# Fitting a helical minibinder to a glutaredoxin domain

The site considered here, on a glutaredoxin domain-containing protein from Hemphillvirus, posed a problem of mixed chemistry. Aromatic rings, methionine, leucines and prolines lay beside an arginine and a glutamate. A binder had to cover the nonpolar surface without depriving the charged groups of water or suitable partners.

Target sequence: MKIIMYTKDKCPNCERAKFMLNYSPIPVELEIRNIESGKDAEKHENTLKNIIKSNSLPTLMVHNKLGTFEEEGDYYEALIGFDDNLGRLQEVLGL

Starting binder, 64 residues: QSPIDEAFEAYLDFFYKFKDEKEGVDAEETERRMRQIHNAAKADPNATLRGFKRKMLLLVFSVL

Predicted structure:
Amino acid sequence: MKIIMYTKDKCPNCERAKFMLNYSPIPVELEIRNIESGKDAEKHENTLKNIIKSNSLPTLMVHNKLGTFEEEGDYYEALIGFDDNLGRLQEVLGL
Amino acid sequence: QSPIDEAFEAYLDFFYKFKDEKEGVDAEETERRMRQIHNAAKADPNATLRGFKRKMLLLVFSVL
Repeated sequence: MKIIMYTKDKCPNCERAKFMLNYSPIPVELEIRNIESGKDAEKHENTLKNIIKSNSLPTLMVHNKLGTFEEEGDYYEALIGFDDNLGRLQEVLGL
Repeated sequence: QSPIDEAFEAYLDFFYKFKDEKEGVDAEETERRMRQIHNAAKADPNATLRGFKRKMLLLVFSVL
């Protein structure tokens, strides 16, 4: 399962989300998109703010054919914020 | 070291890293329960890494 995660530096909820995804009972291919550091930070921040329209980190893009966000032929649902979406994320991971 | 043992160490490290982010966390009791799940998995010839991870994640995120 592929998940894209928008993060920043010094983000405790981002660290909690990374742990949950990396130690999930099912295999997760996690793509990290940091909006503050790295060569693509400005591109990721623009996508997060202007396309996804999220002001919360972490924001998780979960691959879903019924999702409203499309990137390179794949469809995603956006989980904006960790605590607000913990239940949905647990469902996706089969918890 | 088995994959289950490696995962257990990661869950325990994560728990202690974040236990102070929540009020009222009983760290001794939580670790005791984590060790019970770990010991049960080691004693079960049918135990799977997937099943172990599920039980540990459910426990850890029920407390944190």

The binder's first helix lay against the target from Pro12 to Tyr23, while its third helix met target Met20, Pro25, Phe82 and Leu95. All structures and binding outcomes here were predictions, with no measurements behind them. Each design was made from, and compared with, the best binder so far, called the working design. Substitutions were carried forward only where stated.

## 1. Ala10Trp and Phe18Glu

In the binder's first helix, Ala10 touched target Tyr23, and Phe18 rested on target Pro12, Glu15 and Arg16. With both replaced, predicted affinity was much lower. No reliable bound arrangement emerged. Crowding by tryptophan or repulsion between the new glutamate and target Glu15 could have been responsible.

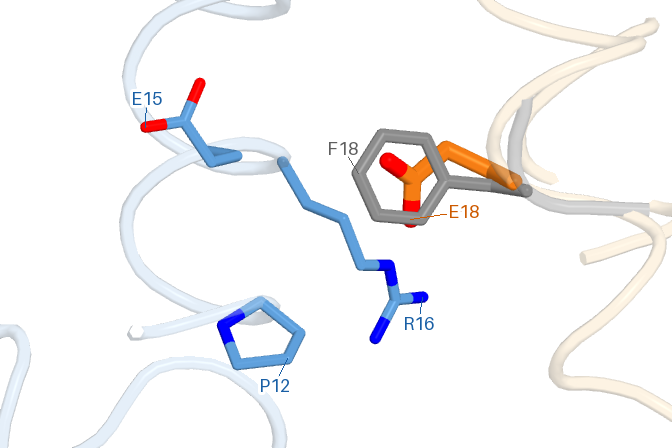
Phe18Glu is overlaid on the starting pose near target Pro12, Glu15 and Arg16, with the old side chain gray, the new one orange and target residues blue. Only one of the repeated predictions is pictured each time, with dashes for its possible hydrogen bonds; some don't hold up in repeat predictions, and the text doesn't count them.

## 2. Arg54Tyr

Binder Arg54, in the third helix, spanned target Pro25 and Leu95. Tyrosine was predicted to destabilize the complex. It kept only the Leu95 contact, and binder Leu58 lost its own contact with that leucine. A rigid ring probably followed these loops less well than flexible arginine.

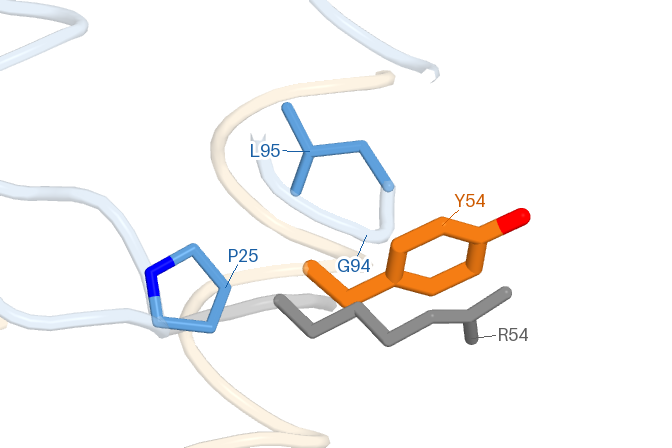
Arg54Tyr is shown with target Pro25, Gly94 and Leu95.

## 3. Arg50Lys

One turn earlier, binder Arg50 leaned on target Pro25. Lysine left predicted affinity about the same. The contact persisted, suggesting that the guanidinium group offered nothing special here.

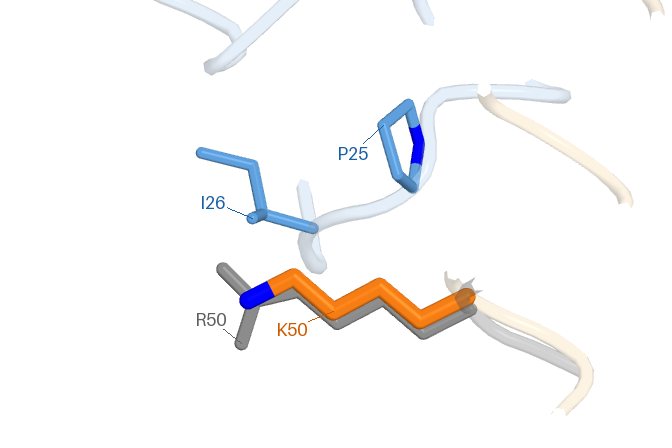
Arg50Lys appears beside target Pro25 and Ile26.

## 4. Ala10Val

Binder Ala10 offered target Tyr23 only a methyl side chain. The predicted effect of valine was neutral. It also reached target Phe19, as did binder Leu57 and Phe61, but these extra contacts brought no evident benefit.

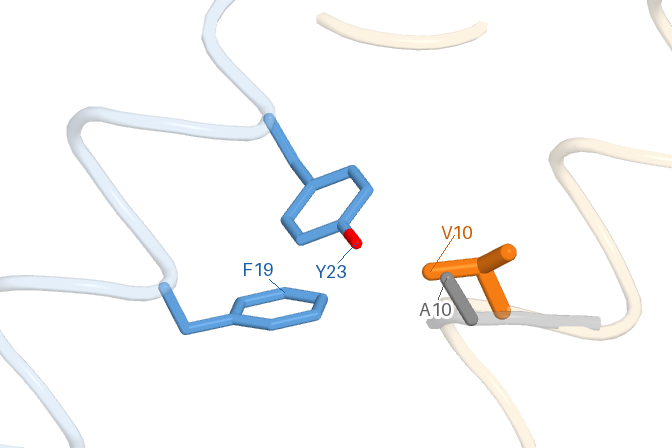
Ala10Val is drawn with target Phe19 and Tyr23.

## 5. Phe14Tyr

Binder Phe14, in the first helix, lay against target Arg16 and Phe19. Adding a hydroxyl lowered predicted affinity. Tyrosine retained both contacts and hydrogen-bonded to the arginine, so contacts alone did not explain the loss. Perhaps stripping water from the hydroxyl cost more than the bond returned.

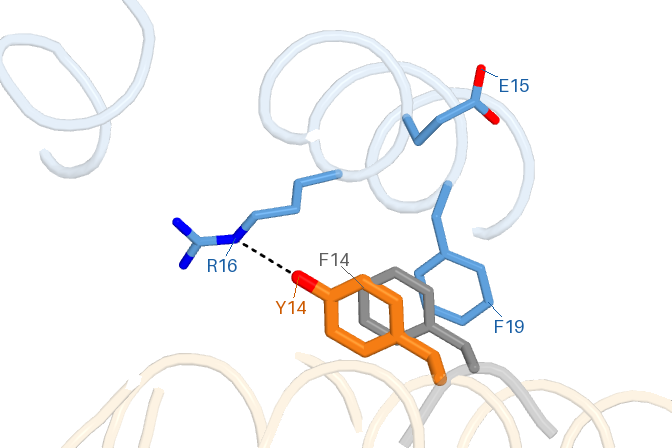
Phe14Tyr appears with target Glu15, Arg16 and Phe19.

## 6. Phe18Trp

The ring of binder Phe18 covered target Pro12, Glu15 and Arg16. Enlarging it made little difference to predicted affinity. Tryptophan touched the same residues, so the extra bulk was apparently accommodated without being useful.

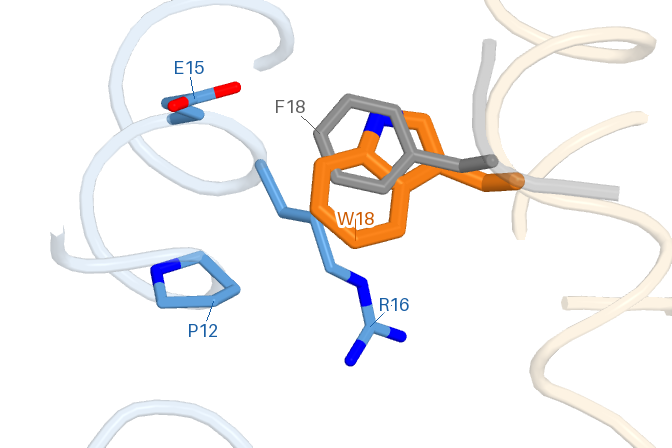
Phe18Trp is shown beside target Pro12, Glu15 and Arg16.

## 7. Phe18Ile and Leu58Val

This design altered binder Phe18, on target Pro12, Glu15 and Arg16, and third-helix Leu58, on target Leu95. The predicted effect was negative. Isoleucine only grazed the arginine, and valine scarcely reached the leucine. Both shorter, beta-branched side chains probably lacked reach, though their effects could not be separated.

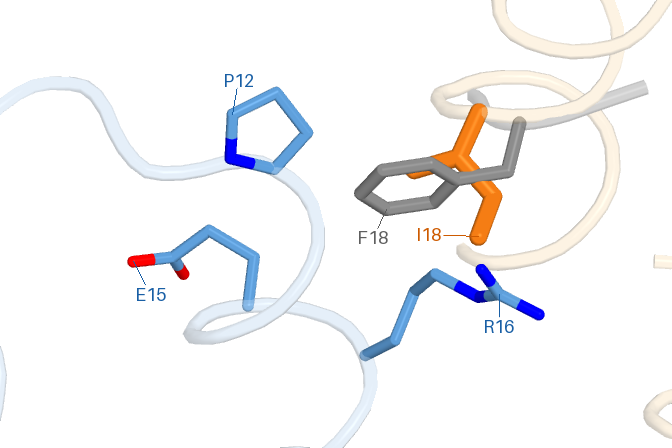
Phe18Ile is drawn with target Pro12, Glu15 and Arg16.

## 8. Phe18Met and Arg50Pro

Binder Phe18, on target Pro12, Glu15 and Arg16, was next changed along with Arg50, which touched target Pro25. Predicted affinity was higher, and this became the working design.

Both new residues preserved those contacts. Binder Glu21 now met target Pro12, and binder Lys22 no longer sat near the positive charge of target Arg16. Flexible methionine may have eased the fit, or proline may have restrained the third helix, but neither was tested alone.

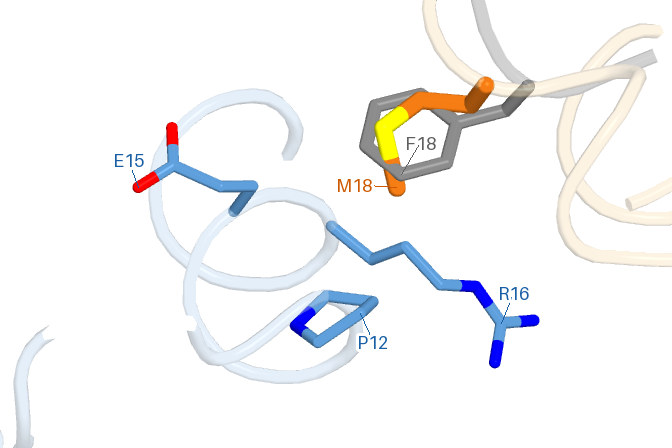
Phe18Met appears with target Pro12, Glu15 and Arg16.

## 9. Ala10Lys and Tyr11Phe

In the working design, Ala10 and Tyr11 both touched target Phe19 and Tyr23, and Tyr11 hydrogen-bonded to the latter's backbone. The two substitutions were predicted to stabilize the complex and were carried forward.

Binder Phe11 kept both aromatic partners without the hydrogen bond, while Lys10 touched only target Tyr23. Shedding a partly buried hydroxyl may have helped, as may laying lysine's hydrocarbon stem against a ring. The gain could be assigned only to the pair.

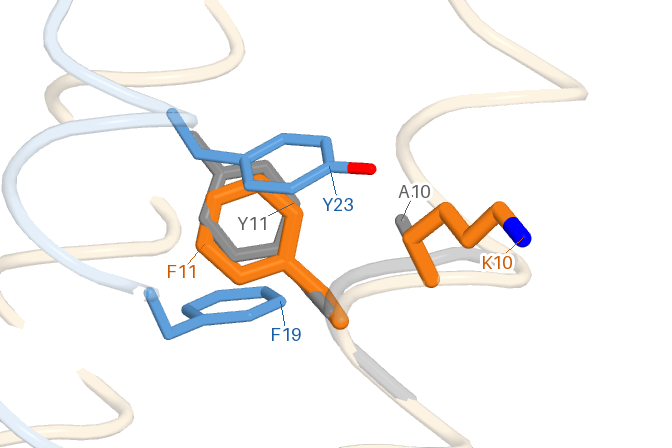
Tyr11Phe and Ala10Lys are shown with target Phe19 and Tyr23.

## 10. Phe14Tyr and Glu21Gln

Binder Phe14 contacted target Arg16 and Phe19, and Glu21, farther along the helix, contacted target Pro12. Predicted affinity fell sharply. Tyrosine lost the arginine, glutamine hardly met the proline, and binder Arg54 lost a hydrogen bond to the backbone of target Leu95. Design 5 suggested that tyrosine bore some of the blame.

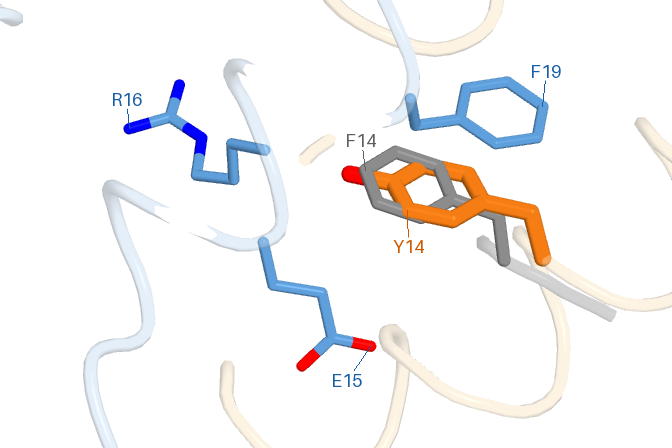
Phe14Tyr is drawn beside target Glu15, Arg16 and Phe19.

## 11. Lys10Trp and Phe14Trp

Tryptophans replaced binder Lys10, on target Tyr23, and Phe14, on target Arg16 and Phe19. The predicted effect was strongly negative. The binder could not be placed with confidence, possibly because two bulky rings one turn apart crowded the helix face.

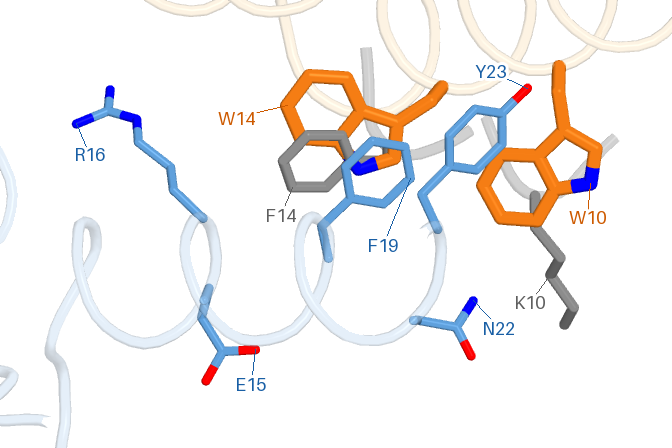
Phe14Trp and Lys10Trp appear with target Glu15, Arg16, Phe19, Asn22 and Tyr23.

## 12. Phe14Trp and Leu57Lys

Binder Phe14 faced target Arg16 and Phe19, while third-helix Leu57 nestled against target Met20 and Leu95. Replacing both was predicted to destabilize the complex greatly. No dependable binding geometry was found. Burying lysine's charge among nonpolar groups was a plausible cost, although tryptophan could also have disrupted the fit.

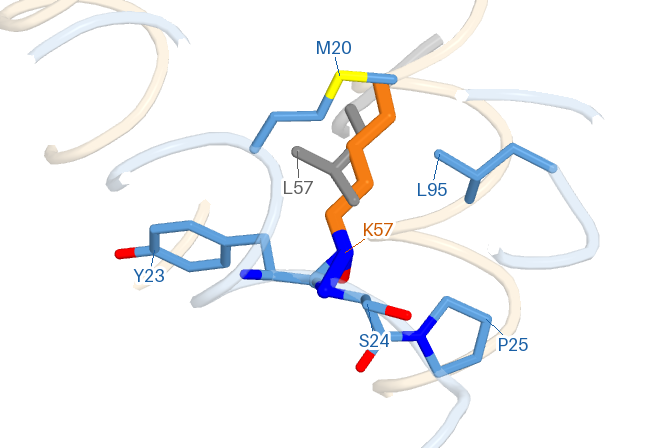
Leu57Lys is shown with target Met20, Tyr23, Ser24, Pro25 and Leu95.

## 13. Pro50Tyr

Binder Pro50 sat against target Pro25. With tyrosine, predicted affinity was essentially unchanged. The contact survived, as it had with arginine and lysine, suggesting that quite different shapes could supply it.

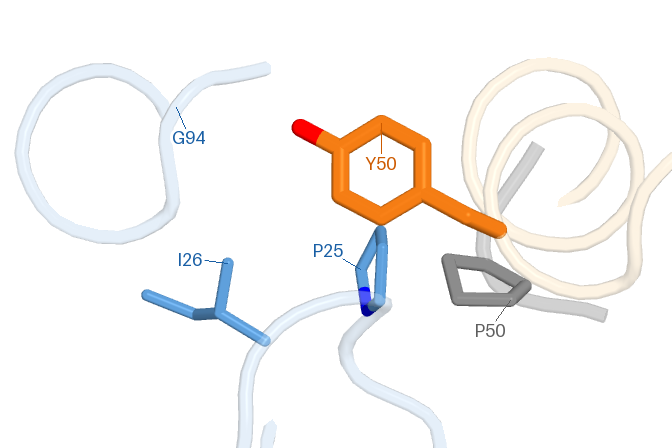
Pro50Tyr appears beside target Pro25, Ile26 and Gly94.

## 14. Phe14Ile

This substitution removed the binder ring that met target Arg16 and Phe19. Predicted affinity was far lower, and the binder's placement became uncertain. Since isoleucine is also hydrophobic, the position probably needed phenylalanine's flat shape and reach.

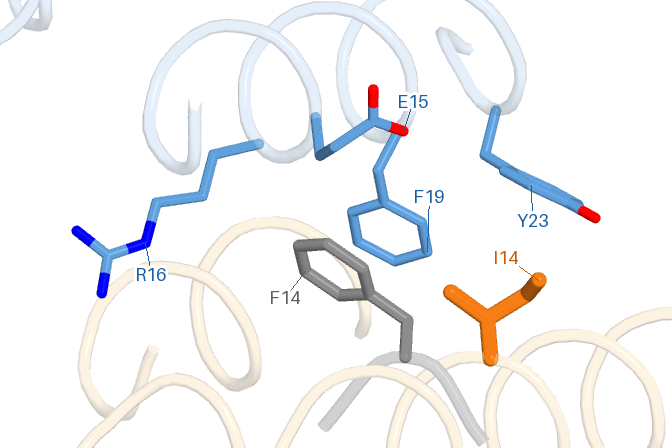
Phe14Ile is drawn with target Glu15, Arg16, Phe19 and Tyr23.

## 15. Phe11Trp and Phe14Glu

Binder Phe11 touched target Phe19 and Tyr23, and Phe14 touched target Arg16 and Phe19. Together the substitutions had a large negative predicted effect.

Tryptophan kept both partners and added a backbone hydrogen bond to target Tyr23. Glutamate left the arginine and hydrogen-bonded to target Asn22 and Tyr23. Binder Lys17 lost its salt bridge to target Glu15, and binder Lys22 again approached target Arg16. The new bonds apparently could not repay the lost ring and poorer charge pairing.

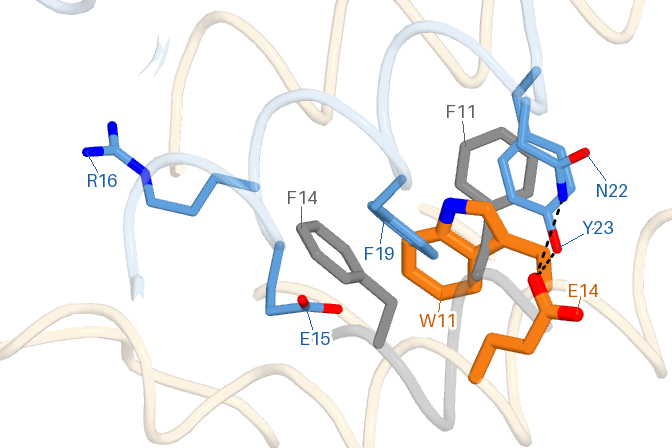
Phe14Glu and Phe11Trp are shown with target Glu15, Arg16, Phe19, Asn22 and Tyr23.

## 16. Lys10Glu and Ala43Asn

Binder Lys10 lay on target Tyr23, whereas Ala43, in the second helix, had no lasting target contact. Predicted affinity stayed about level. Glutamate still touched the tyrosine, suggesting that the sign of the charge mattered little. Binder Arg54 lost its hydrogen bond to target Leu95 without an evident net penalty.

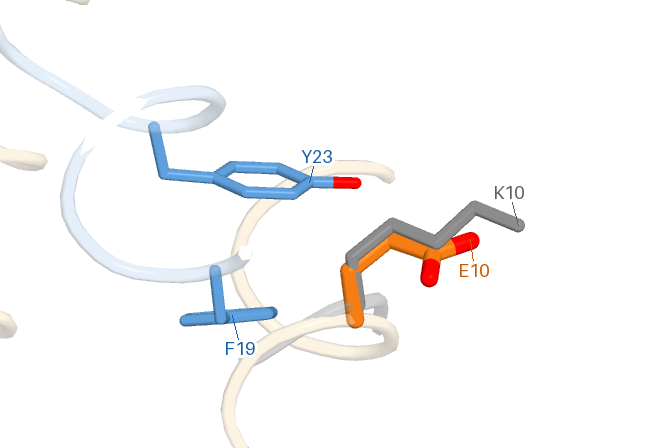
Lys10Glu appears with target Phe19 and Tyr23.

## 17. Phe61Tyr

Late in the third helix, binder Phe61 contacted target Arg16, Met20 and Phe82. The predicted effect was positive, and tyrosine entered the working design. It retained that packing and added hydrogen bonds to the backbone of target Arg16 and Met20. In contrast to binder position 14, this setting probably offered partners placed well enough to repay the hydroxyl's loss of water.

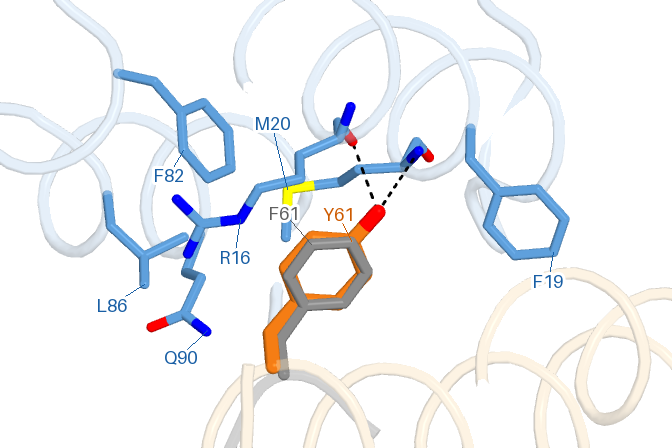
Phe61Tyr is drawn with target Arg16, Phe19, Met20, Phe82, Leu86 and Gln90.

## 18. Pro50Ser and Tyr61Ile

Binder Pro50 touched target Pro25, while Tyr61 engaged target Arg16, Met20 and Phe82. Replacing both made predicted affinity much lower.

Serine made no persistent contact. Isoleucine met target Arg16, Phe82 and Leu86 and bonded to the arginine through its own backbone, but lost target Met20 and the hydroxyl's bonds. Binder Phe14 also left target Arg16, and the salt bridge to target Glu15 broke. Despite some new third-helix contacts, the binder seemed to have shifted into a poorer fit.

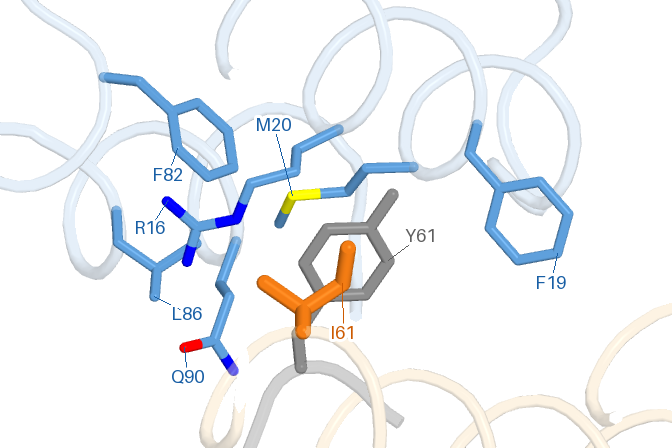
Tyr61Ile is shown with target Arg16, Phe19, Met20, Phe82, Leu86 and Gln90.

## 19. Lys53Thr

From the third helix, binder Lys53 reached target Tyr23 and Pro25. Threonine was predicted to destabilize the complex. It held only the tyrosine, and binder Pro50 also lost target Pro25. Lysine's length probably allowed it to span both partners.

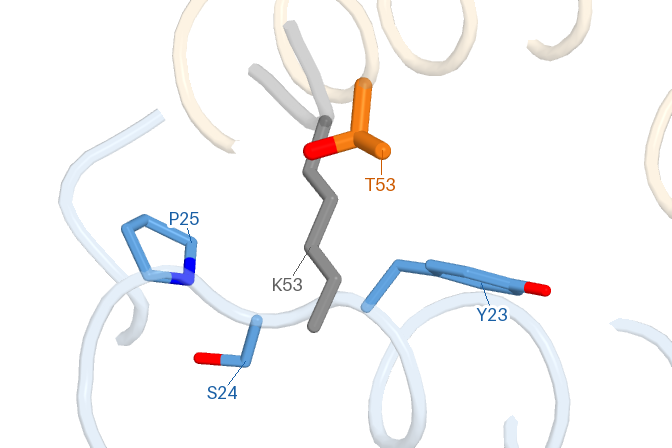
Lys53Thr appears beside target Tyr23, Ser24 and Pro25.

## What the predictions favored

Design 17 was the best overall, with much higher predicted affinity than the start. It carried Ala10Lys, Tyr11Phe, Phe18Met, Arg50Pro and Phe61Tyr, and its interface was modelled with confidence.

Final sequence: QSPIDEAFEKFLDFFYKMKDEKEGVDAEETERRMRQIHNAAKADPNATLPGFKRKMLLLVYSVL

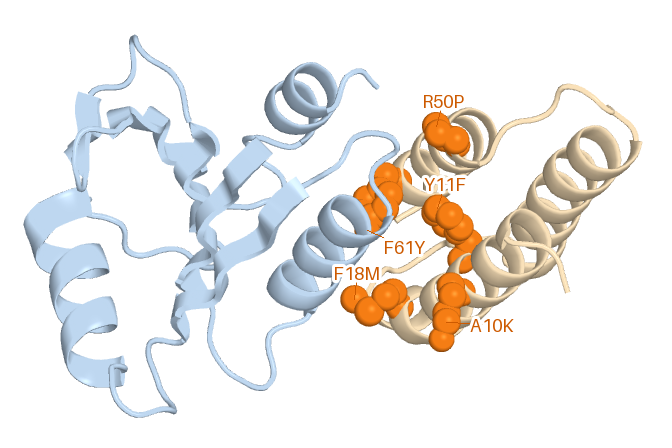
The final complex is shown with the target pale blue, the binder pale orange and side chains that differ from the start as orange spheres.

On the binder's first helix, the predictions favored Phe14 against target Arg16 and Phe19, where every design with a replacement fared worse. Binder Phe11, introduced with Lys10, suited target Phe19 and Tyr23. Position 18 accepted methionine or an aromatic ring long enough to reach target Pro12, Glu15 and Arg16.

On the third helix, they favored Tyr61, which combined packing with hydrogen bonds to the target backbone, and long, flexible Lys53 and Arg54 near target Pro25 and Leu95. Binder Leu57 and Leu58 supplied nonpolar cover for target Leu95, though neither was varied alone. Binder positions 10 and 50 tolerated several chemistries.

The predictions argued against shortening side chains that spanned several target residues, and against trading packing for hydrogen bonds. Tryptophan at binder position 10, glutamate at 18 and lysine at 57 also looked worth avoiding, although that evidence came only from paired substitutions.